Mutational analysis of a minibinder against a bacterial DUF4258 domain-containing protein

The binder covered a mixed surface on its target, a bacterial DUF4258 domain-containing protein. This surface comprised an arginine-bearing helix, a patch of aromatic and aliphatic side chains on the strands, a tyrosine-rich loop and basic residues near the C terminus.

Target sequence: MLEIADLQALCADETIALTGHVLARMRQRGIRYTDIKHTIQTGEIIEQYATDYPYPSCLISSVDLHIVCGIGNGVLYIITAYRPSAEKWEADGKTRRS

Starting binder sequence: SEERRRYLLEILKELAKIIAEIEGKDEEEIYEEYMEYLKSQSPSVIEEILIGIFAAANYLNRENNPGGDEEIRRRLERIKKKLQ

This is the structural model for those sequences.
């Protein structure tokens, strides 16, 4: 299980990994790198994906932004980032609609 | 090697097709977007990027379909084995 404090401890330029794929998708979605860091520092883990490959991951939410990330070898890997849709998420950005 | 690069690029084609199906987008546009930043990379860098793309595709399948689409999940499982 990932803990928010462990993610926040690695939320720095020297320990965050962003691939070209993620950067391209962020540009398409108007998401800045500083938005990623701010969301990790102020948000909360709302889902855990303990069995994901290549490493355990989780979903972090602030109201306006979702980040999927994980930790491997002391590095915080950003898997994807997107703005939660009202179709799938309540207005708080943290509760799935059924 | 060129043989390894070709193998990894076949995996990229499979992943691009899956992502295009999930997002309702054109497969060739997705593939070309990925190739733009992969075309000059070494095979080891390409492999690392493919693992990241796999992780994103796996998440997207679960997010857009409750429990994930069964056919797409099986295709992703086969790709995971190729990356391990």
């Amino acid at each position: 299980m990932l803990e928010i404090a462990d993610l926040q401890a690695l939320c720095a330029d020297e320990t965050i990994a962003l691939t070209g794929h993620v950067l391209a998708r962020m540009r398409q979605r108007g998401i800045r790198y500083t938005d990623i860091k701010h969301t990790i520092q102020t948000g909360e883990i709302i889902e855990q994906y303990a069995t994901d490959y290549p490493y355990p991951s989780c979903l972090i939410s602030s109201v306006d932004l979702h980040i999927v990330c994980g930790i491997g070898n002391g590095v915080l890997y950003i898997i994807t980032a997107y703005r939660p849709s009202a179709e799938k998420w309540e207005a708080d950005g943290k509760t799935r609609r059924s | 090697s060129e043989e390894r690069r070709r193998y990894l690029l076949e995996i990229l084609k499979e992943l691009a097709k899956i992502i295009a199906e999930i997002e309702g987008k054109d497969e060739e546009e997705i593939y070309e977007e990925y190739m733009e930043y992969l075309k000059s990379q070494s095979p080891s860098v390409i492999e690392e990027i493919l693992i990241g793309i796999f992780a994103a595709a796996n998440y997207l399948n679960r997010e857009n379909n409750p429990g994930g689409d069964e056919e797409i999940r099986r295709r992703l499982e086969r790709i995971k084995k190729k990356l391990q």

The binder had 84 residues and four helices. Helices 1 and 2 met the target helix around H21 and R25, helix 3 crossed the strands and neighbouring loops, and helix 4 reached target Y53. All structures, and all judgments of whether a mutation strengthened, weakened or preserved binding, came from computation rather than measurement. Each variant was made from, and compared with, the best design so far, termed the incumbent.

1. E23Y replaced a helix 1 glutamate that formed a salt bridge with target R25. Predicted binding was greatly reduced, and the starting design remained the incumbent. The variant could not be placed on the target with confidence. Removing a negative charge beside the target's basic helix was a plausible cause, although the bulk of the ring may also have mattered.

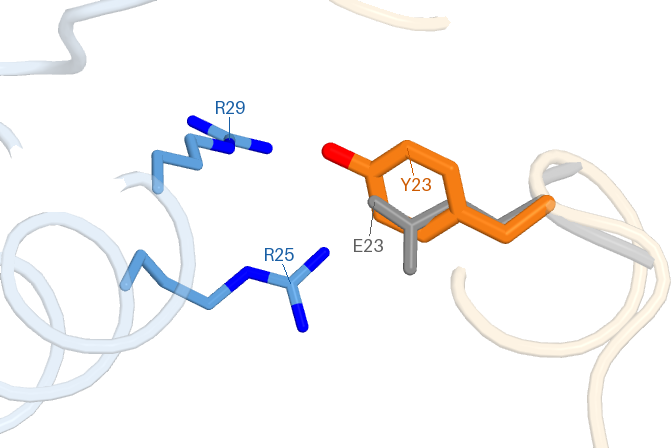
Binder mutation E23Y laid onto the earlier design's pose, with the old side chain in gray, the new one in orange and target R25 and R29 in blue. Throughout, dashed lines are the polar contacts of just the one model drawn; the text counts only contacts that most of the models share.

2. Y59F removed the hydroxyl from a helix 3 tyrosine that lay against target Y49, V68, T80 and Y82 and hydrogen-bonded to the last of these. The variant ranked better and became the incumbent. Phenylalanine kept the same packing without that hydrogen bond, while binder Y34 gained one to target H21. This largely nonpolar patch probably rewarded the ring but did not repay the cost of taking a hydroxyl out of water.

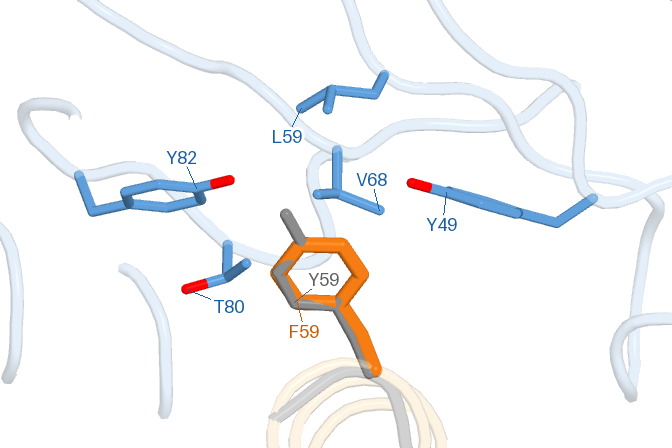
Binder mutation Y59F among target Y49, L59, V68, T80 and Y82.

3. K80F and L83W placed aromatic residues in helix 4, where the lysine had rested on target Y53 and the leucine had grazed it. The pair was predicted to be strongly deleterious and was discarded. No reliable complex emerged. The large rings may have crowded the target loop, or the lysine's charge may have been needed.

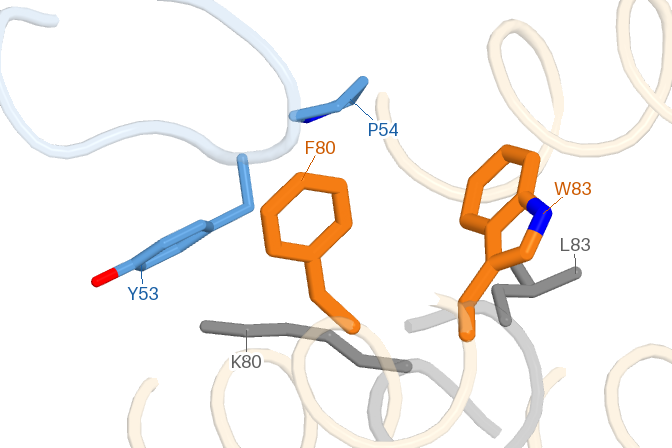
Binder mutations K80F and L83W beside target Y53 and P54.

4. E23Q, E33M and E63D altered glutamates in helices 1, 2 and 3. Binder E23 had paired with target R25 and R29, and binder E33 with target R25, besides hydrogen-bonding to target Q28. Binder E63 had formed a salt bridge with target R96, a hydrogen bond to target W89 and a backbone hydrogen bond with target K88. The variant was inferior by the score, and its placement was uncertain. Neutralizing or shortening these acids probably weakened charge pairing, though no single mutation could be blamed.

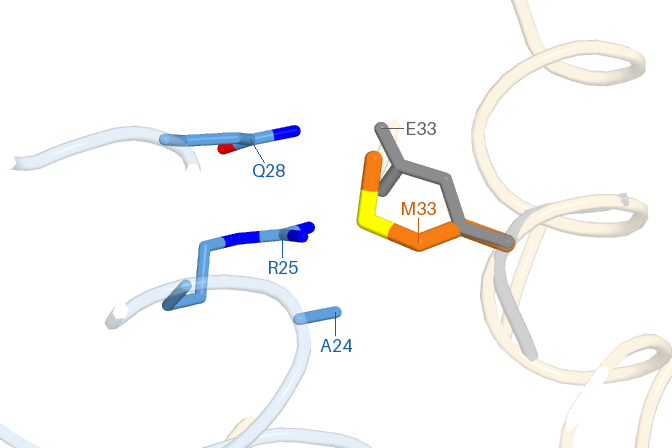
Binder mutation E33M laid onto the earlier design's pose, near target A24, R25 and Q28.

5. R62I exchanged a helix 3 arginine, salt-bridged to target D52, for a branched hydrophobic residue. The modelled interaction became much weaker, and no dependable binding geometry was found. Isoleucine has neither the charge nor the reach of arginine, which suggested that the link to this loop aspartate helped position the helix.

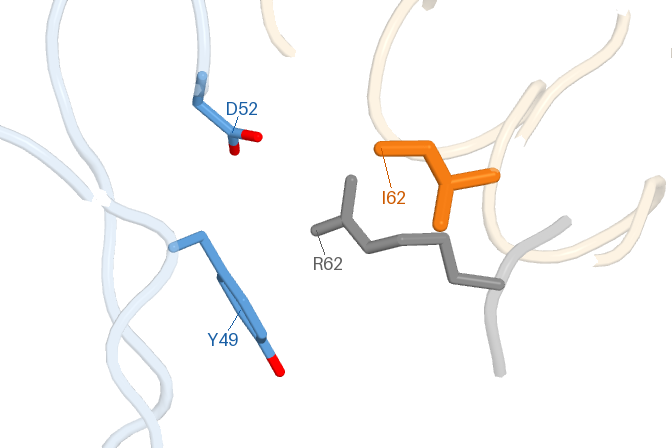
Binder mutation R62I with target Y49 and D52.

6. Y37S, E63F and L83Y were introduced together. In helix 2, binder Y37 had covered target G20 and L23. Binder E63 had engaged target K88, W89 and R96, and binder L83 had lightly touched target Y53. The combination ranked far worse, with no trustworthy pose. Lost aromatic packing and the removal of an acid facing basic residues were both plausible contributors.

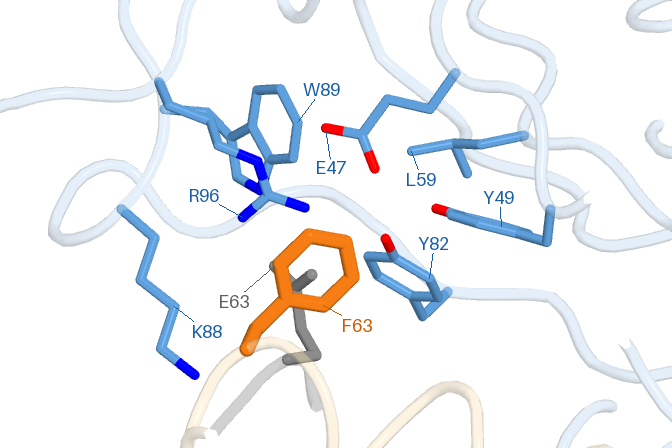
Binder mutation E63F laid onto the earlier design's pose, with target residues including Y82, K88, W89 and R96.

7. A55L, L60Q and N64D all fell in helix 3, where the alanine contacted target I79, the leucine brushed target H21 and the asparagine hydrogen-bonded to target K88. Predicted binding was reduced. Binder L55 reached target P54 as well as I79, binder D64 formed a salt bridge with target K88, and binder L83 gained a backbone hydrogen bond with target Y53. Binder Q60 made no persistent contact. These changes, mostly gains, did not explain the decline.

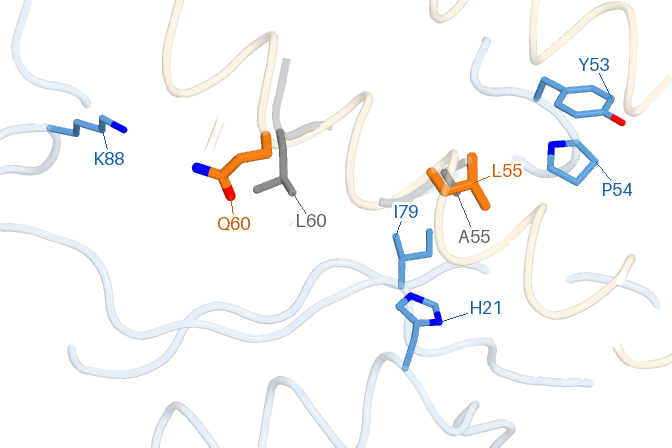
Binder mutations A55L and L60Q with target H21, Y53, P54, I79 and K88.

8. E23M, I53Y and K80L replaced, respectively, the glutamate paired with target R25 and R29, a helix 3 isoleucine set against target H21, and the lysine on target Y53. By the score, this variant was far inferior to the incumbent. Its position on the target was unresolved. The lost charges or crowding at the target histidine could each have been responsible.

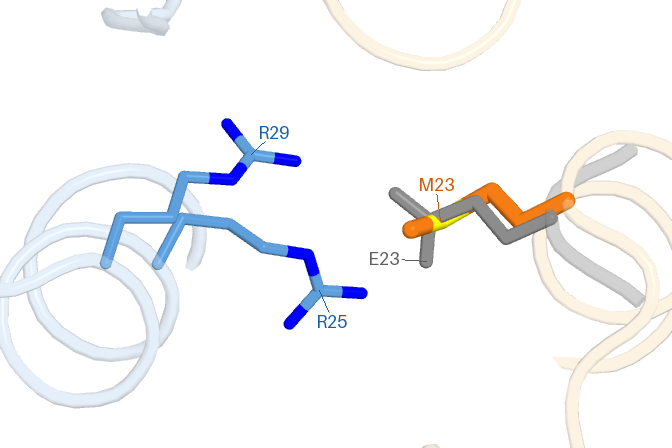
Binder mutation E23M laid onto the earlier design's pose, beside target R25 and R29.

9. R62A, N64H and K80R changed the binder residues that formed the salt bridge to target D52, a hydrogen bond to target K88 and a packing contact with target Y53. Together they were predicted to be highly deleterious, and no convincing complex was obtained. As in variant 5, loss of binder R62 was a likely cause, although it was not isolated here.

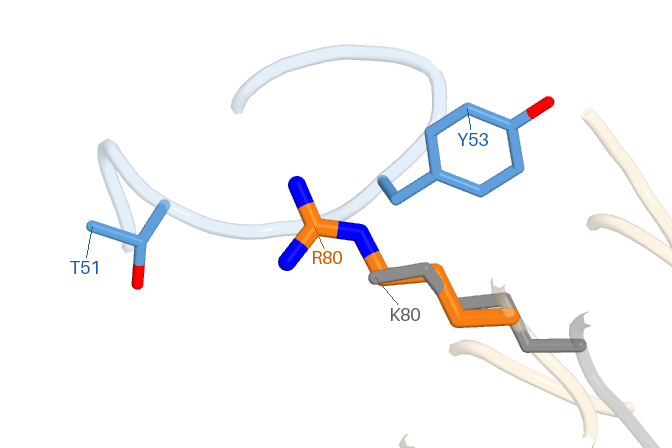
Binder mutation K80R near target T51 and Y53.

10. G52D added an acidic side chain to a helix 3 glycine that had only slight contact with target T19 and I79. The variant ranked much worse and could not be positioned reliably. The glycine probably allowed the helix to approach the target closely, leaving little room or water for a carboxylate. Sparse contacts thus did not mean that a position was free to vary.

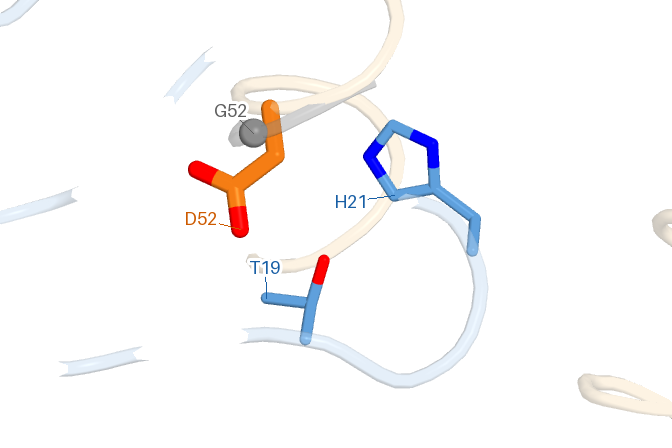
Binder mutation G52D with target T19 and H21.

11. K80R, now alone, replaced the helix 4 lysine lying against target Y53. The mutation was predicted to be about neutral, and the incumbent kept its lysine. Arginine preserved the contact, while binder Y37 lost its packing with target G20 and gained a hydrogen bond to the backbone of target L23. Either long, basic side chain apparently suited this site, implicating the other mutations in variant 9.

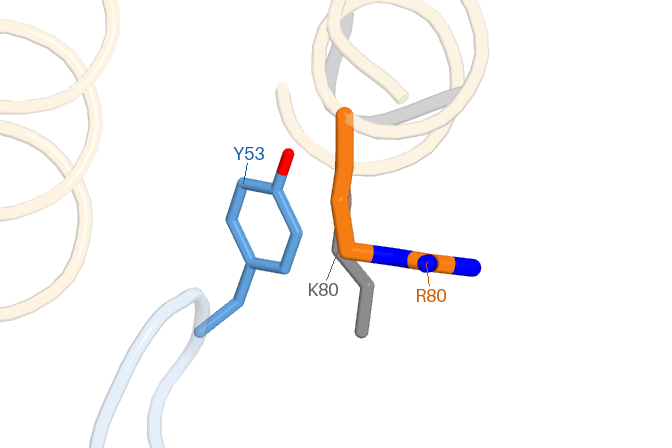
Binder mutation K80R beside target Y53.

12. F59Y and N64Y restored the hydroxyl on the ring facing target Y49, V68, T80 and Y82, and replaced the asparagine bonded to target K88. The modelled interaction became weaker. Binder Y59 regained its hydrogen bond to target Y82, whereas binder Y64 only skimmed target K88. This agreed with the preference for phenylalanine in variant 2, though the lost asparagine may also have contributed.

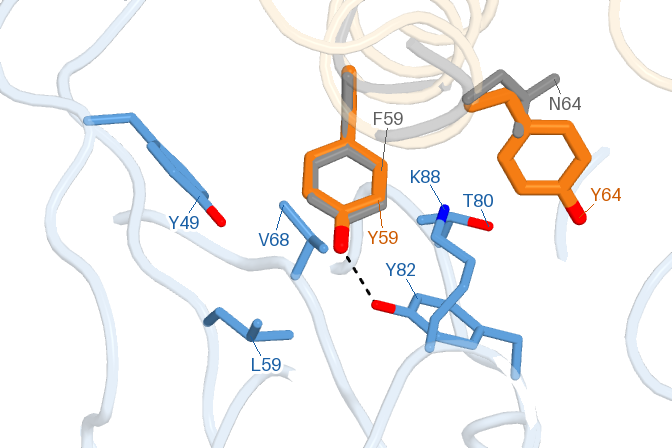
Binder mutations F59Y and N64Y with target Y49, L59, V68, T80, Y82 and K88.

13. I51L shifted the branch point of a helix 3 side chain that contacted target P54. Predicted binding was greatly improved, making this variant the incumbent. Leucine lay against both Y53 and P54 of the target. Further away, binder E33 and Y34 gained packing with target A24 and G20, respectively, and binder E36 formed a salt bridge with target R27, while binder E63 lost its hydrogen bond to target W89. Leucine's shape and greater helix propensity may have let the whole binder settle more closely.

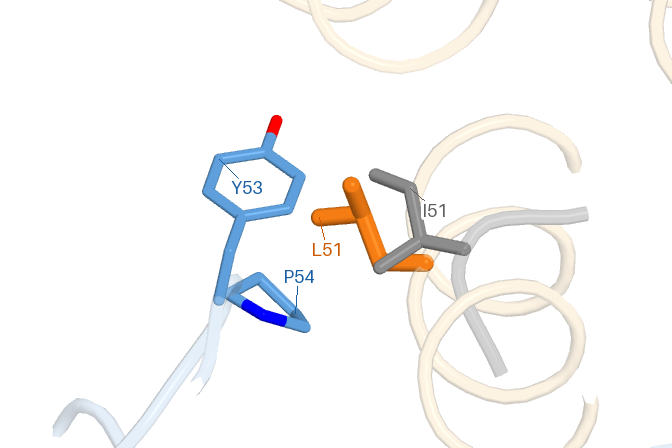
Binder mutation I51L beside target Y53 and P54.

14. E48L and K80M made two charged binder positions nonpolar. The helix 3 glutamate had packed against and hydrogen-bonded to target Y77, and the lysine had lain on target Y53. The variant ranked far worse than the incumbent. Binder L48 had no lasting target contact, whereas binder M80 still met target Y53. The penalty could have reflected the lost contact with target Y77, the missing positive charge, or both.

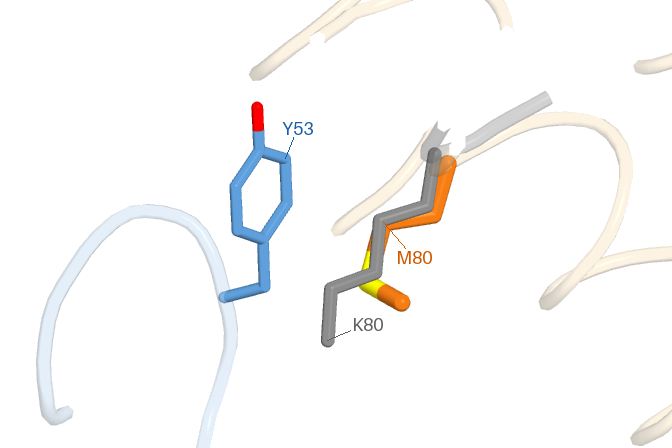
Binder mutation K80M with target Y53.

15. I30V shortened a helix 2 residue in marginal contact with target R25, and F54Y added a hydroxyl to a helix 3 ring resting on target Y53. The pair was superior by the score, and both mutations were carried forward. Each new residue kept its predecessor's contact, so the interface gave no clear explanation and neither mutation could be credited alone.

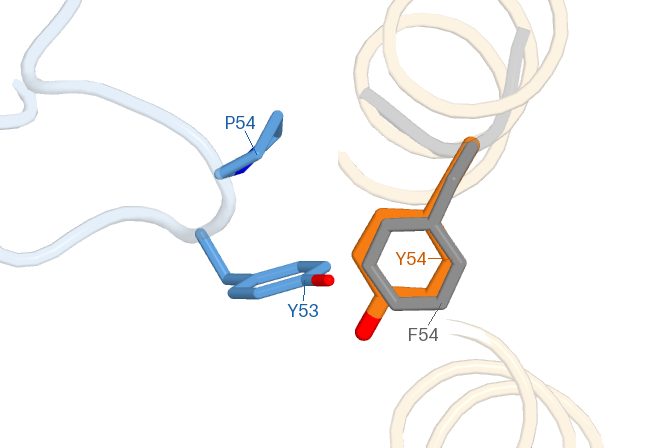
Binder mutation F54Y near target Y53 and P54.

16. K80F, without an accompanying mutation, put an aromatic ring in place of the lysine against target Y53. Predicted binding was sharply reduced. Phenylalanine still contacted that tyrosine, but binder L51 and Q84 no longer packed against it. A rigid ring probably disturbed the arrangement around the target loop. Given the tolerance of arginine, the position appeared to favor a flexible, positively charged side chain.

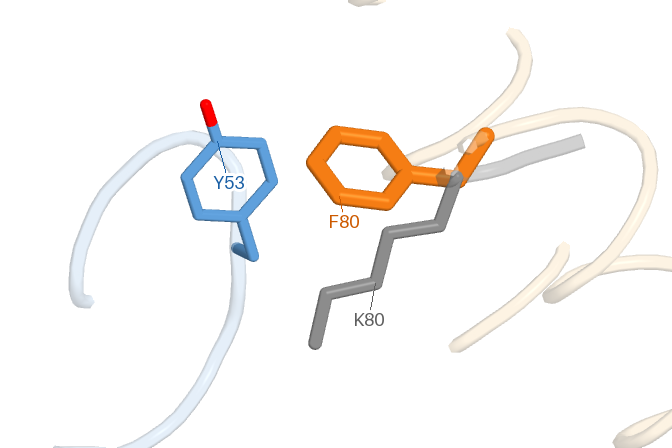
Binder mutation K80F beside target Y53.

17. E36D shortened the helix 2 glutamate paired with target R27, and R62W replaced the arginine that lay along target Y49 and paired with target D52. The modelled interaction was far weaker, and the bound arrangement was uncertain. The result fitted the earlier losses on replacing binder R62, although the shorter acid may also have fallen short of its partner.

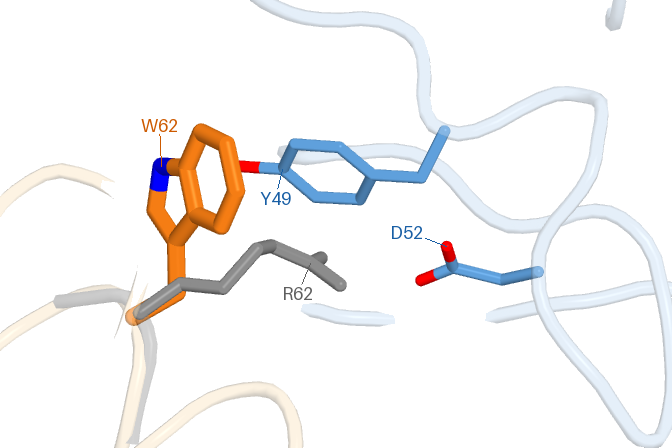
Binder mutation R62W laid onto the earlier design's pose, with target Y49 and D52.

18. I19V, E47H and N58Q changed residues with little direct involvement in the interface. The helix 1 isoleucine had grazed target H21 and R25. In helix 3, the glutamate had made no stable target contact and the asparagine had just reached target D52. The variant ranked better and became the incumbent. Binder V19 and H47 added no contacts, but binder Q58 packed against target D52 and hydrogen-bonded to it and to the backbone of target Y53. Binder E48 lost its packing with target Y77, and binder N64 its hydrogen bond to target K88. Glutamine's extra reach was a plausible explanation, but it was not tested alone.

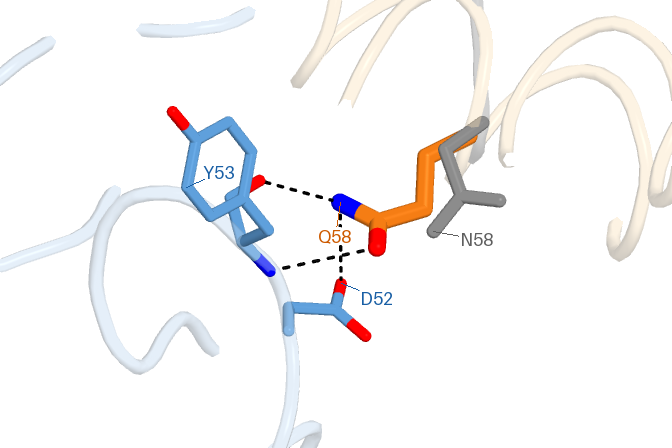
Binder mutation N58Q with target D52 and Y53.

Variant 18 was the best design overall, carrying I19V, I30V, E47H, I51L, F54Y, N58Q and Y59F. It ranked far better than the starting design, and its interface was predicted with confidence.

Final binder sequence: SEERRRYLLEILKELAKIVAEIEGKDEEEVYEEYMEYLKSQSPSVIHEILLGIYAAAQFLNRENNPGGDEEIRRRLERIKKKLQ

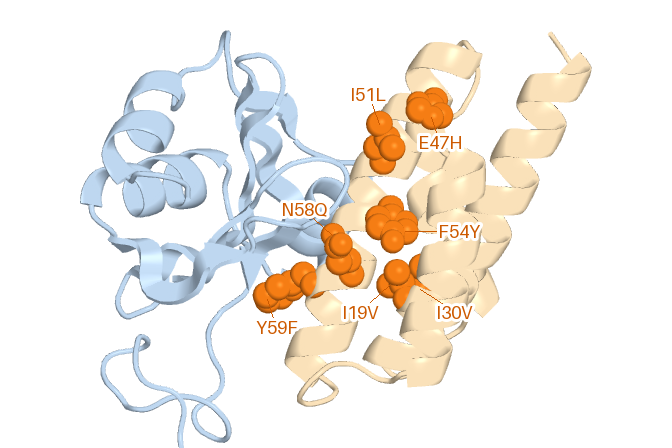
The whole final complex, with the target in pale blue, the binder in pale orange and side chains that differ from the start as orange spheres.

The predictions favored a closely fitted, largely nonpolar core on helix 3. The clearest evidence was for leucine at binder position 51, against target Y53 and P54, and phenylalanine at 59, against target Y49, V68, T80 and Y82. Binder Y54 and Q58 also engaged the target loop, but were favored only within combinations. Binder A55 sat against target Y55 and I79, while the rings of binder Y34 and Y37 covered the target helix near G20.

Around this core, the predictions favored long, charged side chains: glutamate at binder position 23 for target R25 and R29, arginine at 62 for target D52, and lysine or arginine at 80 for target Y53. Binder E33 and E63 paired with target R25 and R96, respectively, but were never mutated alone. The changes to avoid, by these predictions, were replacing such charged partners with nonpolar or aromatic residues, restoring the hydroxyl at binder position 59, and putting an acid in place of the glycine at binder position 52.